Biochemist: The target is a phage head-tail adaptor from an uncultured Clostridium species: MFLDKVLYFLTEYTEQNRIGNNIKKYSKRKVFCSEKSVGQNQFYQAQMIGLEPAYVLVIRPFEYKNERLVEYNGIMFKILKVFKKSSTELEITLEAVKIGE

The starting binder is a nanobody: DVQLVESGGGLVQPGGSLRLSCAASGRTSSIDLMGWFRQAPGKEREFVVAITRRRYVLDAVSLEGRFTISRDNAKNTVYLQINSLRPEDTAVYYCASGNRSRGYGYNGPRGYDYWGQGTLVTVSS

The two are predicted to dock like this:
Amino acid sequence: MFLDKVLYFLTEYTEQNRIGNNIKKYSKRKVFCSEKSVGQNQFYQAQMIGLEPAYVLVIRPFEYKNERLVEYNGIMFKILKVFKKSSTELEITLEAVKIGE
Amino acid sequence: DVQLVESGGGLVQPGGSLRLSCAASGRTSSIDLMGWFRQAPGKEREFVVAITRRRYVLDAVSLEGRFTISRDNAKNTVYLQINSLRPEDTAVYYCASGNRSRGYGYNGPRGYDYWGQGTLVTVSS
């Protein structure tokens, strides 16, 4: 497995701005990953049950610390599911954030 | 074929807000992904935000949540609300549409099949 891509795990924290309002910020932790191809059949089958996966990324299992958010290619995603494929491969399925409901 | 028409660009003061619209016409039933890119003078076209038909949003983390997209599927129209405008937001804003294809990133122009002519946003210094 070639870990030729980068993701950042995001951890939310709150910081006060200079007028005292709380603002959300994210700390970032860099992790090397590989991008697994999502086949058209896999994408179609996921959509039939109401899922819209954007990416499937593979990391070493020890890198995952139960984060809920990932930045990949500059875009924020939430983690839809985590699947330990083997002792050396953890699959993280990313989904875009849904608005309005 | 799909045609995209942007509107709502203009001159605004720093700290102001602007709402852009993009209406799609033609073969719109095949459109899943609609989004916004921008291009400042001398820079490459930059991804801003996109939204799927089911209202899943792909946000650029670097833009710090100042750009909010919404979508009216009945009108085949997406809207971009830009808040807390800064001089560095001055750019031509392009609407784009496409389907999520395997192998292309959502934040790259290669993932989008149709493009509007662009609408200019100018933030005065």
């Amino acid at each position: 497995m070639f870990l030729d891509k980068v993701l950042y795990f995001l951890t939310e924290y709150t910081e006060q701005n200079r007028i005292g309002n709380n603002i959300k910020k994210y700390s970032k932790r860099k992790v090397f990953c590989s991008e697994k191809s999502v086949g058209q059949n896999q994408f179609y089958q996921a959509q039939m049950i109401g899922l819209e996966p954007a990416y499937v990324l593979v990391i070493r299992p020890f890198e995952y610390k139960n984060e809920r958010l990932v930045e990949y290619n500059g875009i924020m995603f939430k983690i839809l599911k985590v699947f330990k494929k083997s002792s050396t491969e953890l699959e993280i399925t990313l989904e875009a954030v849904k608005i309005g409901e | 074929d799909v045609q995209l028409v942007e509107s709502g660009g203009g001159l605004v003061q720093p700290g102001g807000s602007l709402r852009l619209s993009c209406a799609a016409s033609g073969r719109t039933s095949s459109i899943d992904l609609m989004g916004w890119f921008r291009q400042a003078p001398g820079k490459e076209r930059e991804f801003v935000v996109a939204i799927t038909r089911r209202r899943y949003v792909l946000d650029a983390v670097s833009l710090e949540g100042r750009f909010t997209i919404s979508r009216d599927n009945a009108k085949n129209t997406v809207y971009l609300q830009i808040n807390s405008l800064r001089p560095e937001d001055t750019a031509v804003y392009y609407c784009a549409s496409g389907n999520r294809s395997r192998g292309y990133g959502y934040n790259g122009p290669r993932g989008y099949d149709y493009w509007g002519q662009g609408t200019l946003v100018t933030v005065s210094s």

How does it sit?

Structural biologist: The structures and all effects on binding are computed predictions, not measurements. I number each chain sequentially, without an antibody scheme, and residues are the binder's unless I say "target".

CDR2 lies along the target, with R55, V57 and D59 making backbone hydrogen bonds to target I99, V97 and M76. Y56 rests against target E52, E95, A96 and K98, while L58 and framework residues F47 and V61 gather around target I75. R54 and CDR3's R100 form salt bridges with target E52.

Biochemist: True or false: R54S with R55L would boost affinity.

Structural biologist: False; predicted affinity goes down. Serine cannot keep R54's salt bridge to target E52, and R55L removes another positive charge. The candidate has no reliable pose, so neither mutation can be singled out.

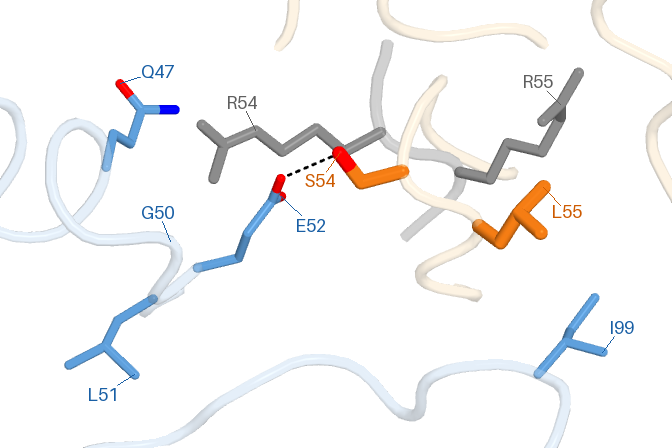
R54S and R55L, with old side chains gray, new ones orange, and target residues including E52 and I99 blue. Each close-up shows one of several predicted models, with close polar atoms joined by dashes; the discussion ignores those that don't recur across predictions.

Biochemist: Could R55H with Y56P weaken the interaction?

Structural biologist: Yes, it likely weakens it. The new contacts are uncertain, but proline lacks the aromatic ring and the hydroxyl Y56 offers target E95, and it may distort the hydrogen-bonded backbone on either side.

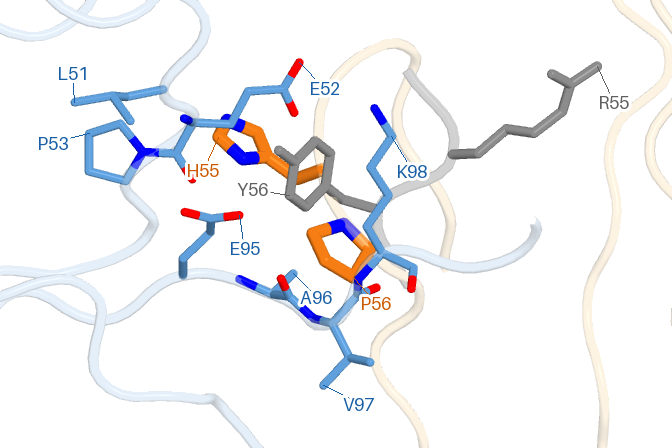
Y56P and R55H laid onto the parent's pose, near target E52, E95 and K98.

Biochemist: Evaluate R54Q, Y56N and R100L: better binder, worse or equivalent?

Structural biologist: Worse, by prediction. Both arginines that pair with target E52 go, along with Y56's ring. Any of these losses could matter, and the binder's placement is unresolved.

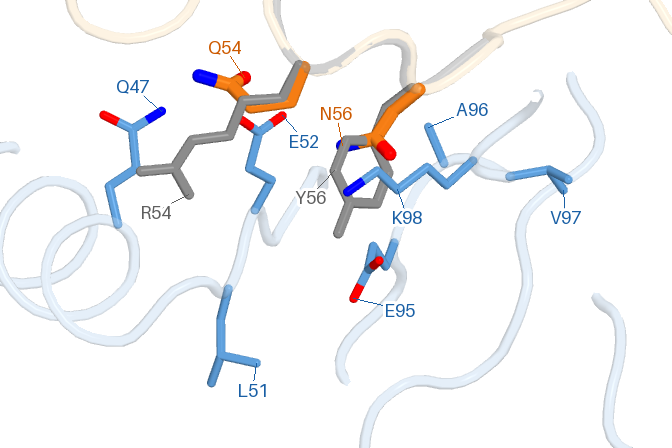
Y56N and R54Q laid onto the parent's pose, near target E52 and E95.

Biochemist: Tell me whether G103L, G105M and Y106K improve affinity.

Structural biologist: Yes, predicted affinity improves. In CDR3, L103 now brushes target Q47 and E52, while M105 only grazes target Y55, as glycine does. K106 gives up the tyrosine's packing against target A54 and Y55, but Y104 takes it over. Replacing two glycines may steady the rearranged loop. This candidate becomes the parent sequence, on which further mutations are made.

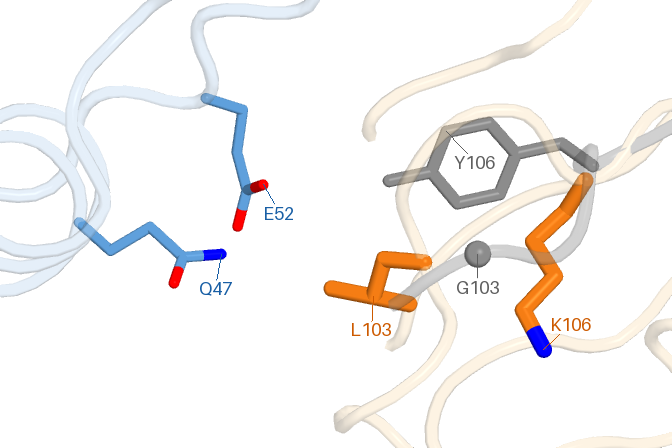
G103L and Y106K with target Q47 and E52, the old binder laid onto the new pose.

Biochemist: True or false: L58D with Y104W would boost affinity.

Structural biologist: False; predicted affinity falls steeply. L58 lies against target I75, and Y104 against target F43, A54 and Y55. No dependable pose emerges, but I suspect a carboxylate is costly beside that isoleucine. The bulkier tryptophan may contribute.

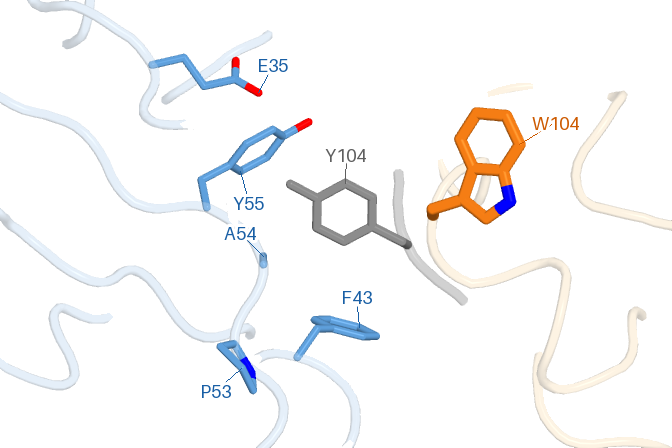
Y104W laid onto the parent's pose, near target F43, A54 and Y55.

Biochemist: Could R55V, M105F and G111A weaken the interaction?

Structural biologist: Yes, they are expected to. R55 holds target I99 through its backbone, M105 hardly reaches target Y55, and G111 has no lasting contact. With the new pose uncertain, these contacts don't explain the drop.

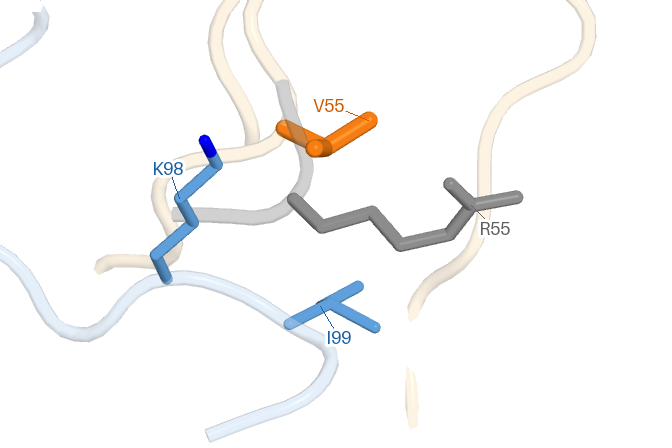
R55V beside target K98 and I99.

Biochemist: How do you rate I51M, R54N and Y56R: better, worse or equivalent?

Structural biologist: A worse predicted binder. In the parent sequence, I51 touches target I99, R54 touches target G50, and Y56 lies against target K98. Arginine at 56 might repel that lysine, though there is no trustworthy pose to check.

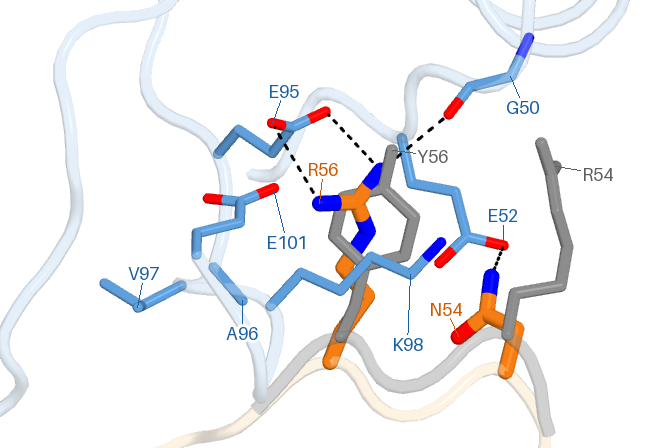
Y56R and R54N near target G50, E52, E95 and K98.

Biochemist: Does Y56H with N107R improve affinity?

Structural biologist: No, computed affinity drops. Histidine probably cannot span Y56's hydrogen bonds to target E95 and the backbone of target G50. Arginine may also fit poorly where N107 meets target I75 and the backbone of target N73. The new arrangement is unclear.

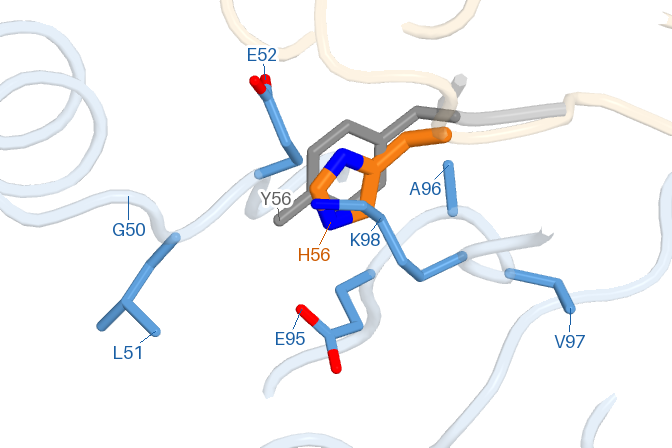
Y56H among target G50, E52, E95 and K98.

Biochemist: True or false: Y56D, M105V and N107Y would boost affinity.

Structural biologist: False; modelled affinity goes down sharply. The binder cannot be placed with confidence, but swapping Y56's ring for an acid near target E52 and E95 plausibly costs packing and adds repulsion. The CDR3 mutations may share the blame.

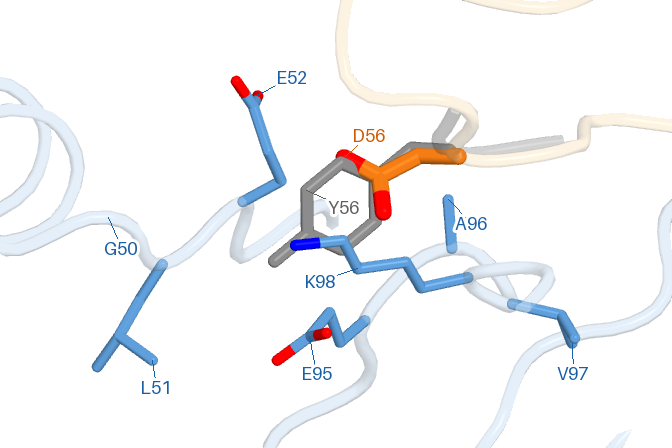
Y56D laid onto the parent's pose, near target E52 and E95.

Biochemist: Could R55E, Y56E and V57L weaken the interaction?

Structural biologist: Yes, the predicted weakening is large. This stretch pairs with the backbone of target V97 and I99, and again an acid replaces the ring beside the target's glutamates. Repulsion is a reasonable guess, without a settled pose to support it.

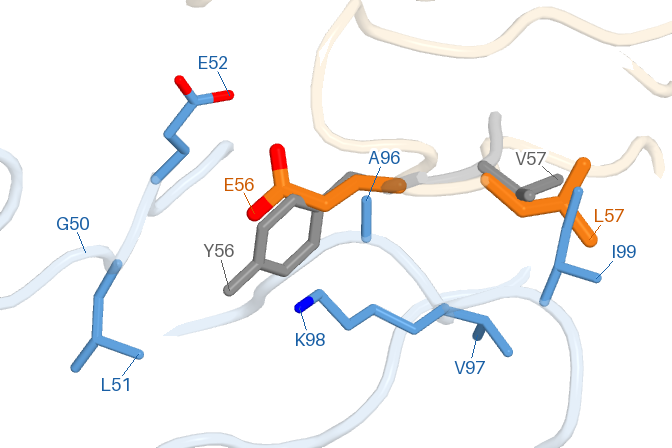
Y56E and V57L near target E52, V97 and I99.

Biochemist: Evaluate L58F, D59G and M105I: better, worse or equivalent?

Structural biologist: Worse, as modelled. Phenylalanine might crowd target I75, where L58 fits, and glycine might loosen the backbone that bonds to target M76. The geometry is too uncertain to tell.

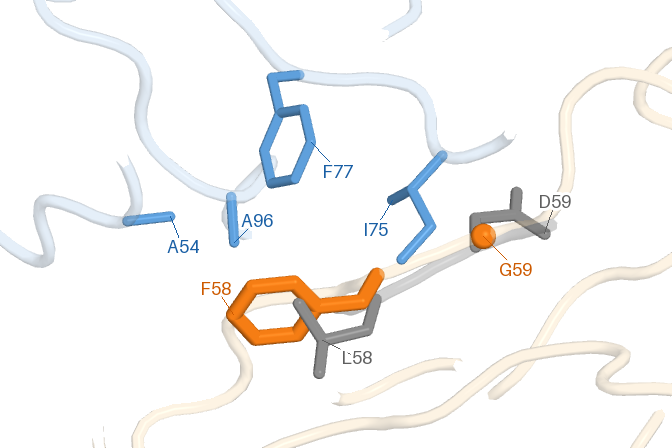
L58F and D59G near target I75, F77 and A96.

Biochemist: Tell me whether D59H with Y104R improves affinity.

Structural biologist: No, predicted affinity is steady. H59 keeps the backbone bond to target M76. R104 leaves target A54 and Y55, stays against target F43 and bonds to the backbone of target V38, while I51 loses target I99. Gains and losses may cancel, and the parent sequence stays.

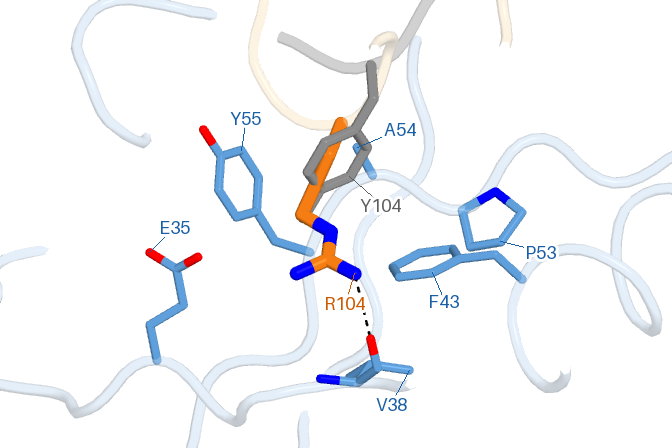
Y104R near target V38, F43 and Y55.

Biochemist: True or false: Y56F with G108V would boost affinity.

Structural biologist: True, predicted affinity goes up. F56 sheds the hydrogen bonds to target G50 and E95 yet keeps the ring's packing, suggesting the hydroxyl is dispensable. Position 108 has no stable target contact before or after, but valine may shape CDR3: R102 now meets target F43, L103 settles against target E52, and Y104 bonds to target E35. Both mutations carry forward.

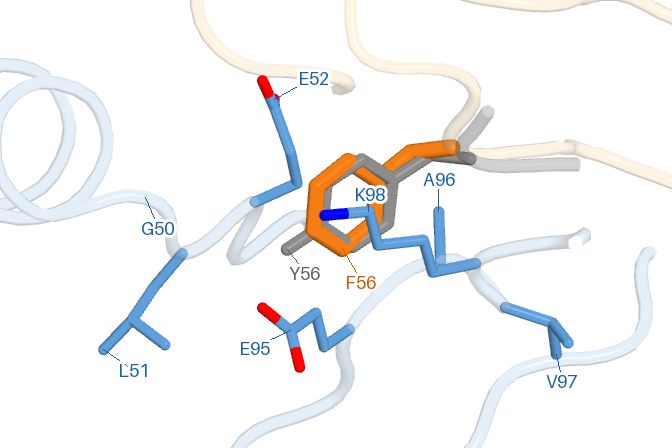
Y56F among target G50, E52, E95, A96 and K98.

Biochemist: Could R54S, D59I and Y104S weaken the interaction?

Structural biologist: Unlikely; they are predicted to strengthen it. S54 gives up the arginine's bond to the backbone of target Q47, and S104 loses target E35 while still touching target Y55. I59 keeps the backbone bond to target M76. The gain may come from the nearby framework, where V61 reaches target L10, and E64 meets target M76 and forms a salt bridge with target K24. This is the new parent sequence, although R54S also features in an earlier losing pair.

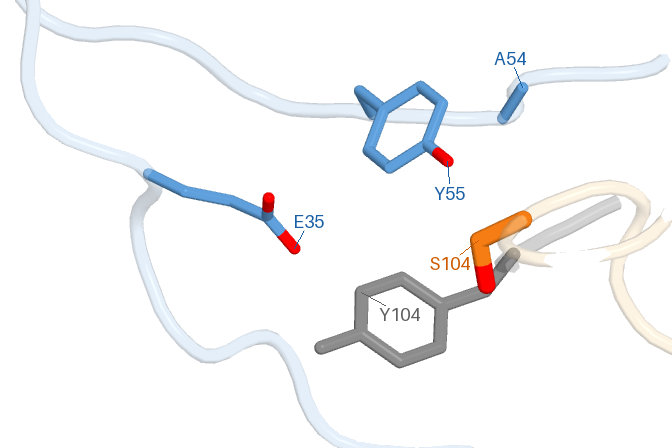
Y104S near target E35, A54 and Y55.

Biochemist: Are S54N, R55W and R100Y together better, worse or equivalent?

Structural biologist: Worse, according to the prediction. Positions 54 and 55 keep their contacts, but Y100 leans on target E52, whereas R100 lies against target Q47. L103 loses target E52, F56 loses target E95, and R102 loses its bond to target V38. The tyrosine may be displacing its neighbours.

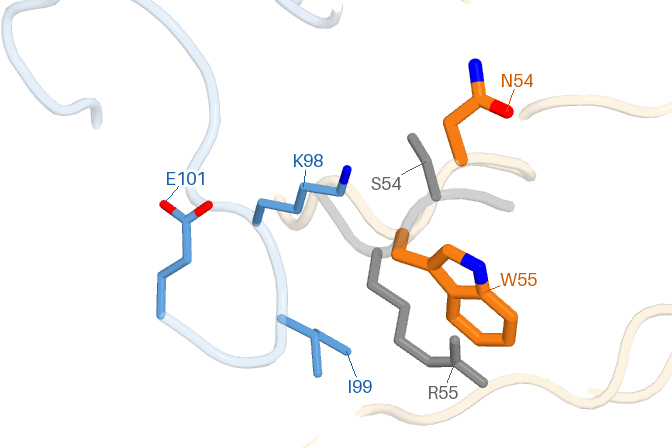
R55W and S54N near target K98, I99 and E101.

Biochemist: Does F56Y with I59D improve affinity?

Structural biologist: No, predicted affinity drops a long way. Tyrosine regains its hydrogen bonds to target G50 and E95, and D59 keeps the backbone bond, but E64 loses target K24 and M76. An acid at 59 may disfavor that framework contact, though the two reversions aren't separated. Extra hydrogen bonds don't guarantee a gain.

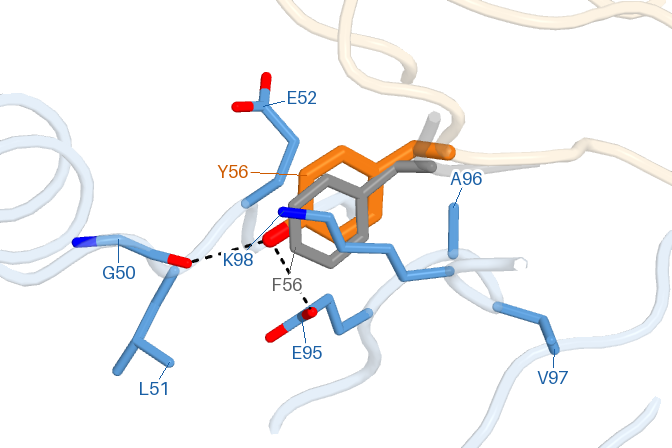
F56Y among target G50, E52, E95 and K98.

Biochemist: True or false: F56V with S104Q would boost affinity.

Structural biologist: False; computed affinity is much lower. Valine no longer reaches target L51 and E95 as the ring does, and L103 slips off target E52. Q104 adds a hydrogen bond to target E35, apparently too little to offset the lost packing.

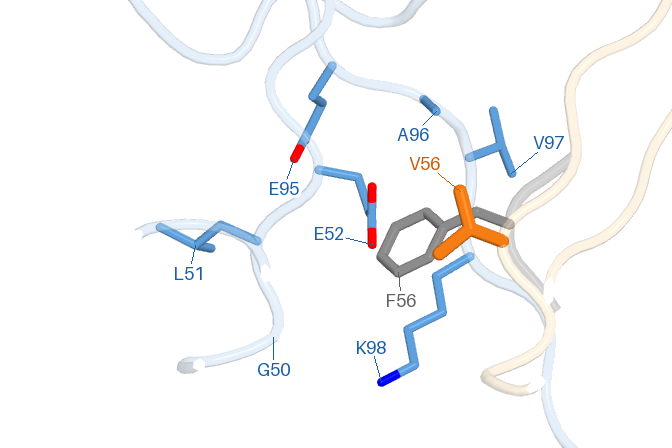
F56V among target L51, E52, E95, A96 and K98.

Biochemist: Could V57I, S104L and N107I weaken the interaction?

Structural biologist: Yes, weaker binding is expected. I57 and I107 keep their predecessors' contacts, but L104 only skims target Y55. Elsewhere, I51, R102 and L103 lose their packing against target I99, F43 and E52, respectively. The added bulk may unsettle the surrounding fit.

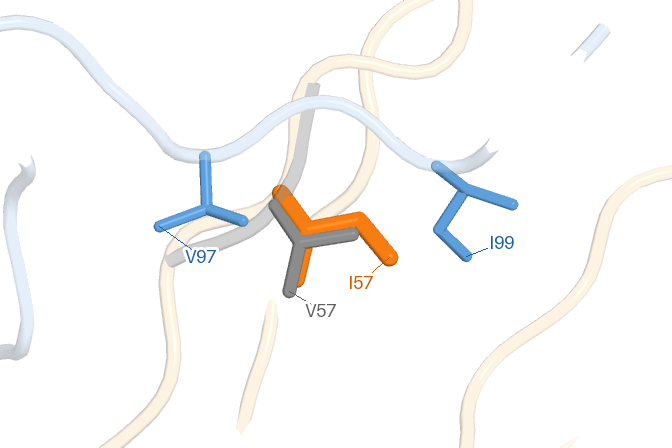
V57I beside target V97 and I99.

Biochemist: Evaluate I59P with R100Y: better, worse or equivalent?

Structural biologist: A far worse predicted binder. Y100 trades target Q47 for broad packing around target F43, E52 and P53, plus hydrogen bonds to the target's backbone. P59 keeps the bond to target M76. Yet F56 loses target E95, as in the other R100Y candidate, and E64 loses target K24 and M76. Those losses seem to outweigh the new contacts.

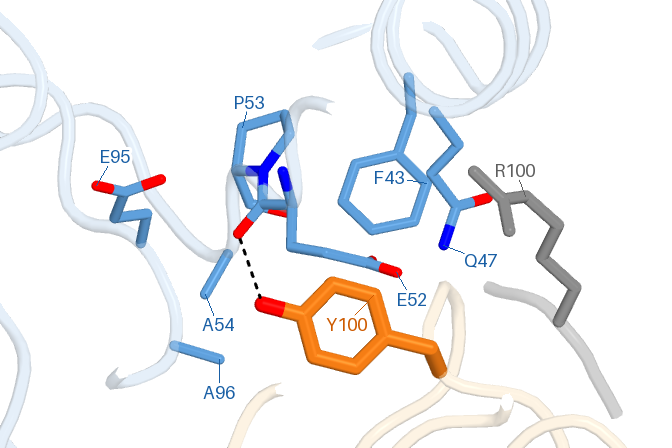
R100Y near target F43, E52 and P53, the old binder laid onto the new pose.

Biochemist: Which design comes out best?

Structural biologist: The one carrying R54S, Y56F, D59I, G103L, Y104S, G105M, Y106K and G108V. It is predicted to bind far better than the start, with a confidently modelled interface. Its sequence is: DVQLVESGGGLVQPGGSLRLSCAASGRTSSIDLMGWFRQAPGKEREFVVAITRSRFVLIAVSLEGRFTISRDNAKNTVYLQINSLRPEDTAVYYCASGNRSRLSMKNVPRGYDYWGQGTLVTVSS

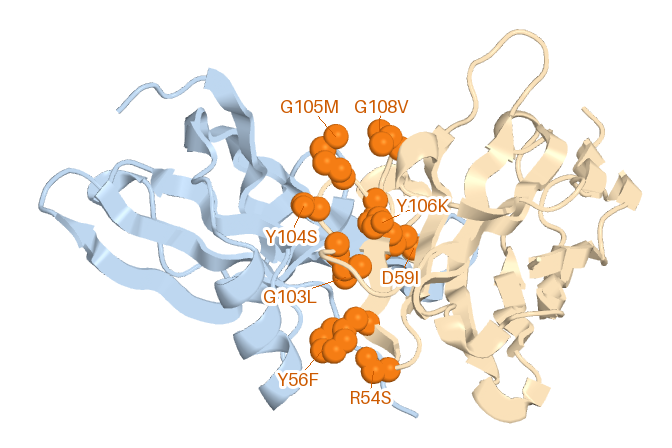
The final complex, with the target pale blue, the binder pale orange and side chains that differ from the start as orange spheres.

Biochemist: What does this target want from a binder?

Structural biologist: The predictions favor backbone pairing from positions 55, 57, 59 and 61 to target I99, V97, M76 and G74. Along that stretch, they favor an aromatic ring at 56, phenylalanine in the best design, against target L51, E52, E95, A96 and K98. Aliphatic side chains suit the neighbours: V57 on target I99, and L58 on target I75 and F77. Isoleucine at 59 accompanies the salt bridge from E64 to target K24.

In CDR3, the favored design sets R100 against target Q47, R102 against target F43, L103 against target E52, a small S104 against target Y55, and N107 against target I75.

The predictions argue against acids at 56 or 58, small residues at 56, proline in the paired stretch and tyrosine at 100. Since the mutations come in groups, each preference is an inference. Overall, they favor preserving the fit across the whole interface over adding contacts at one residue.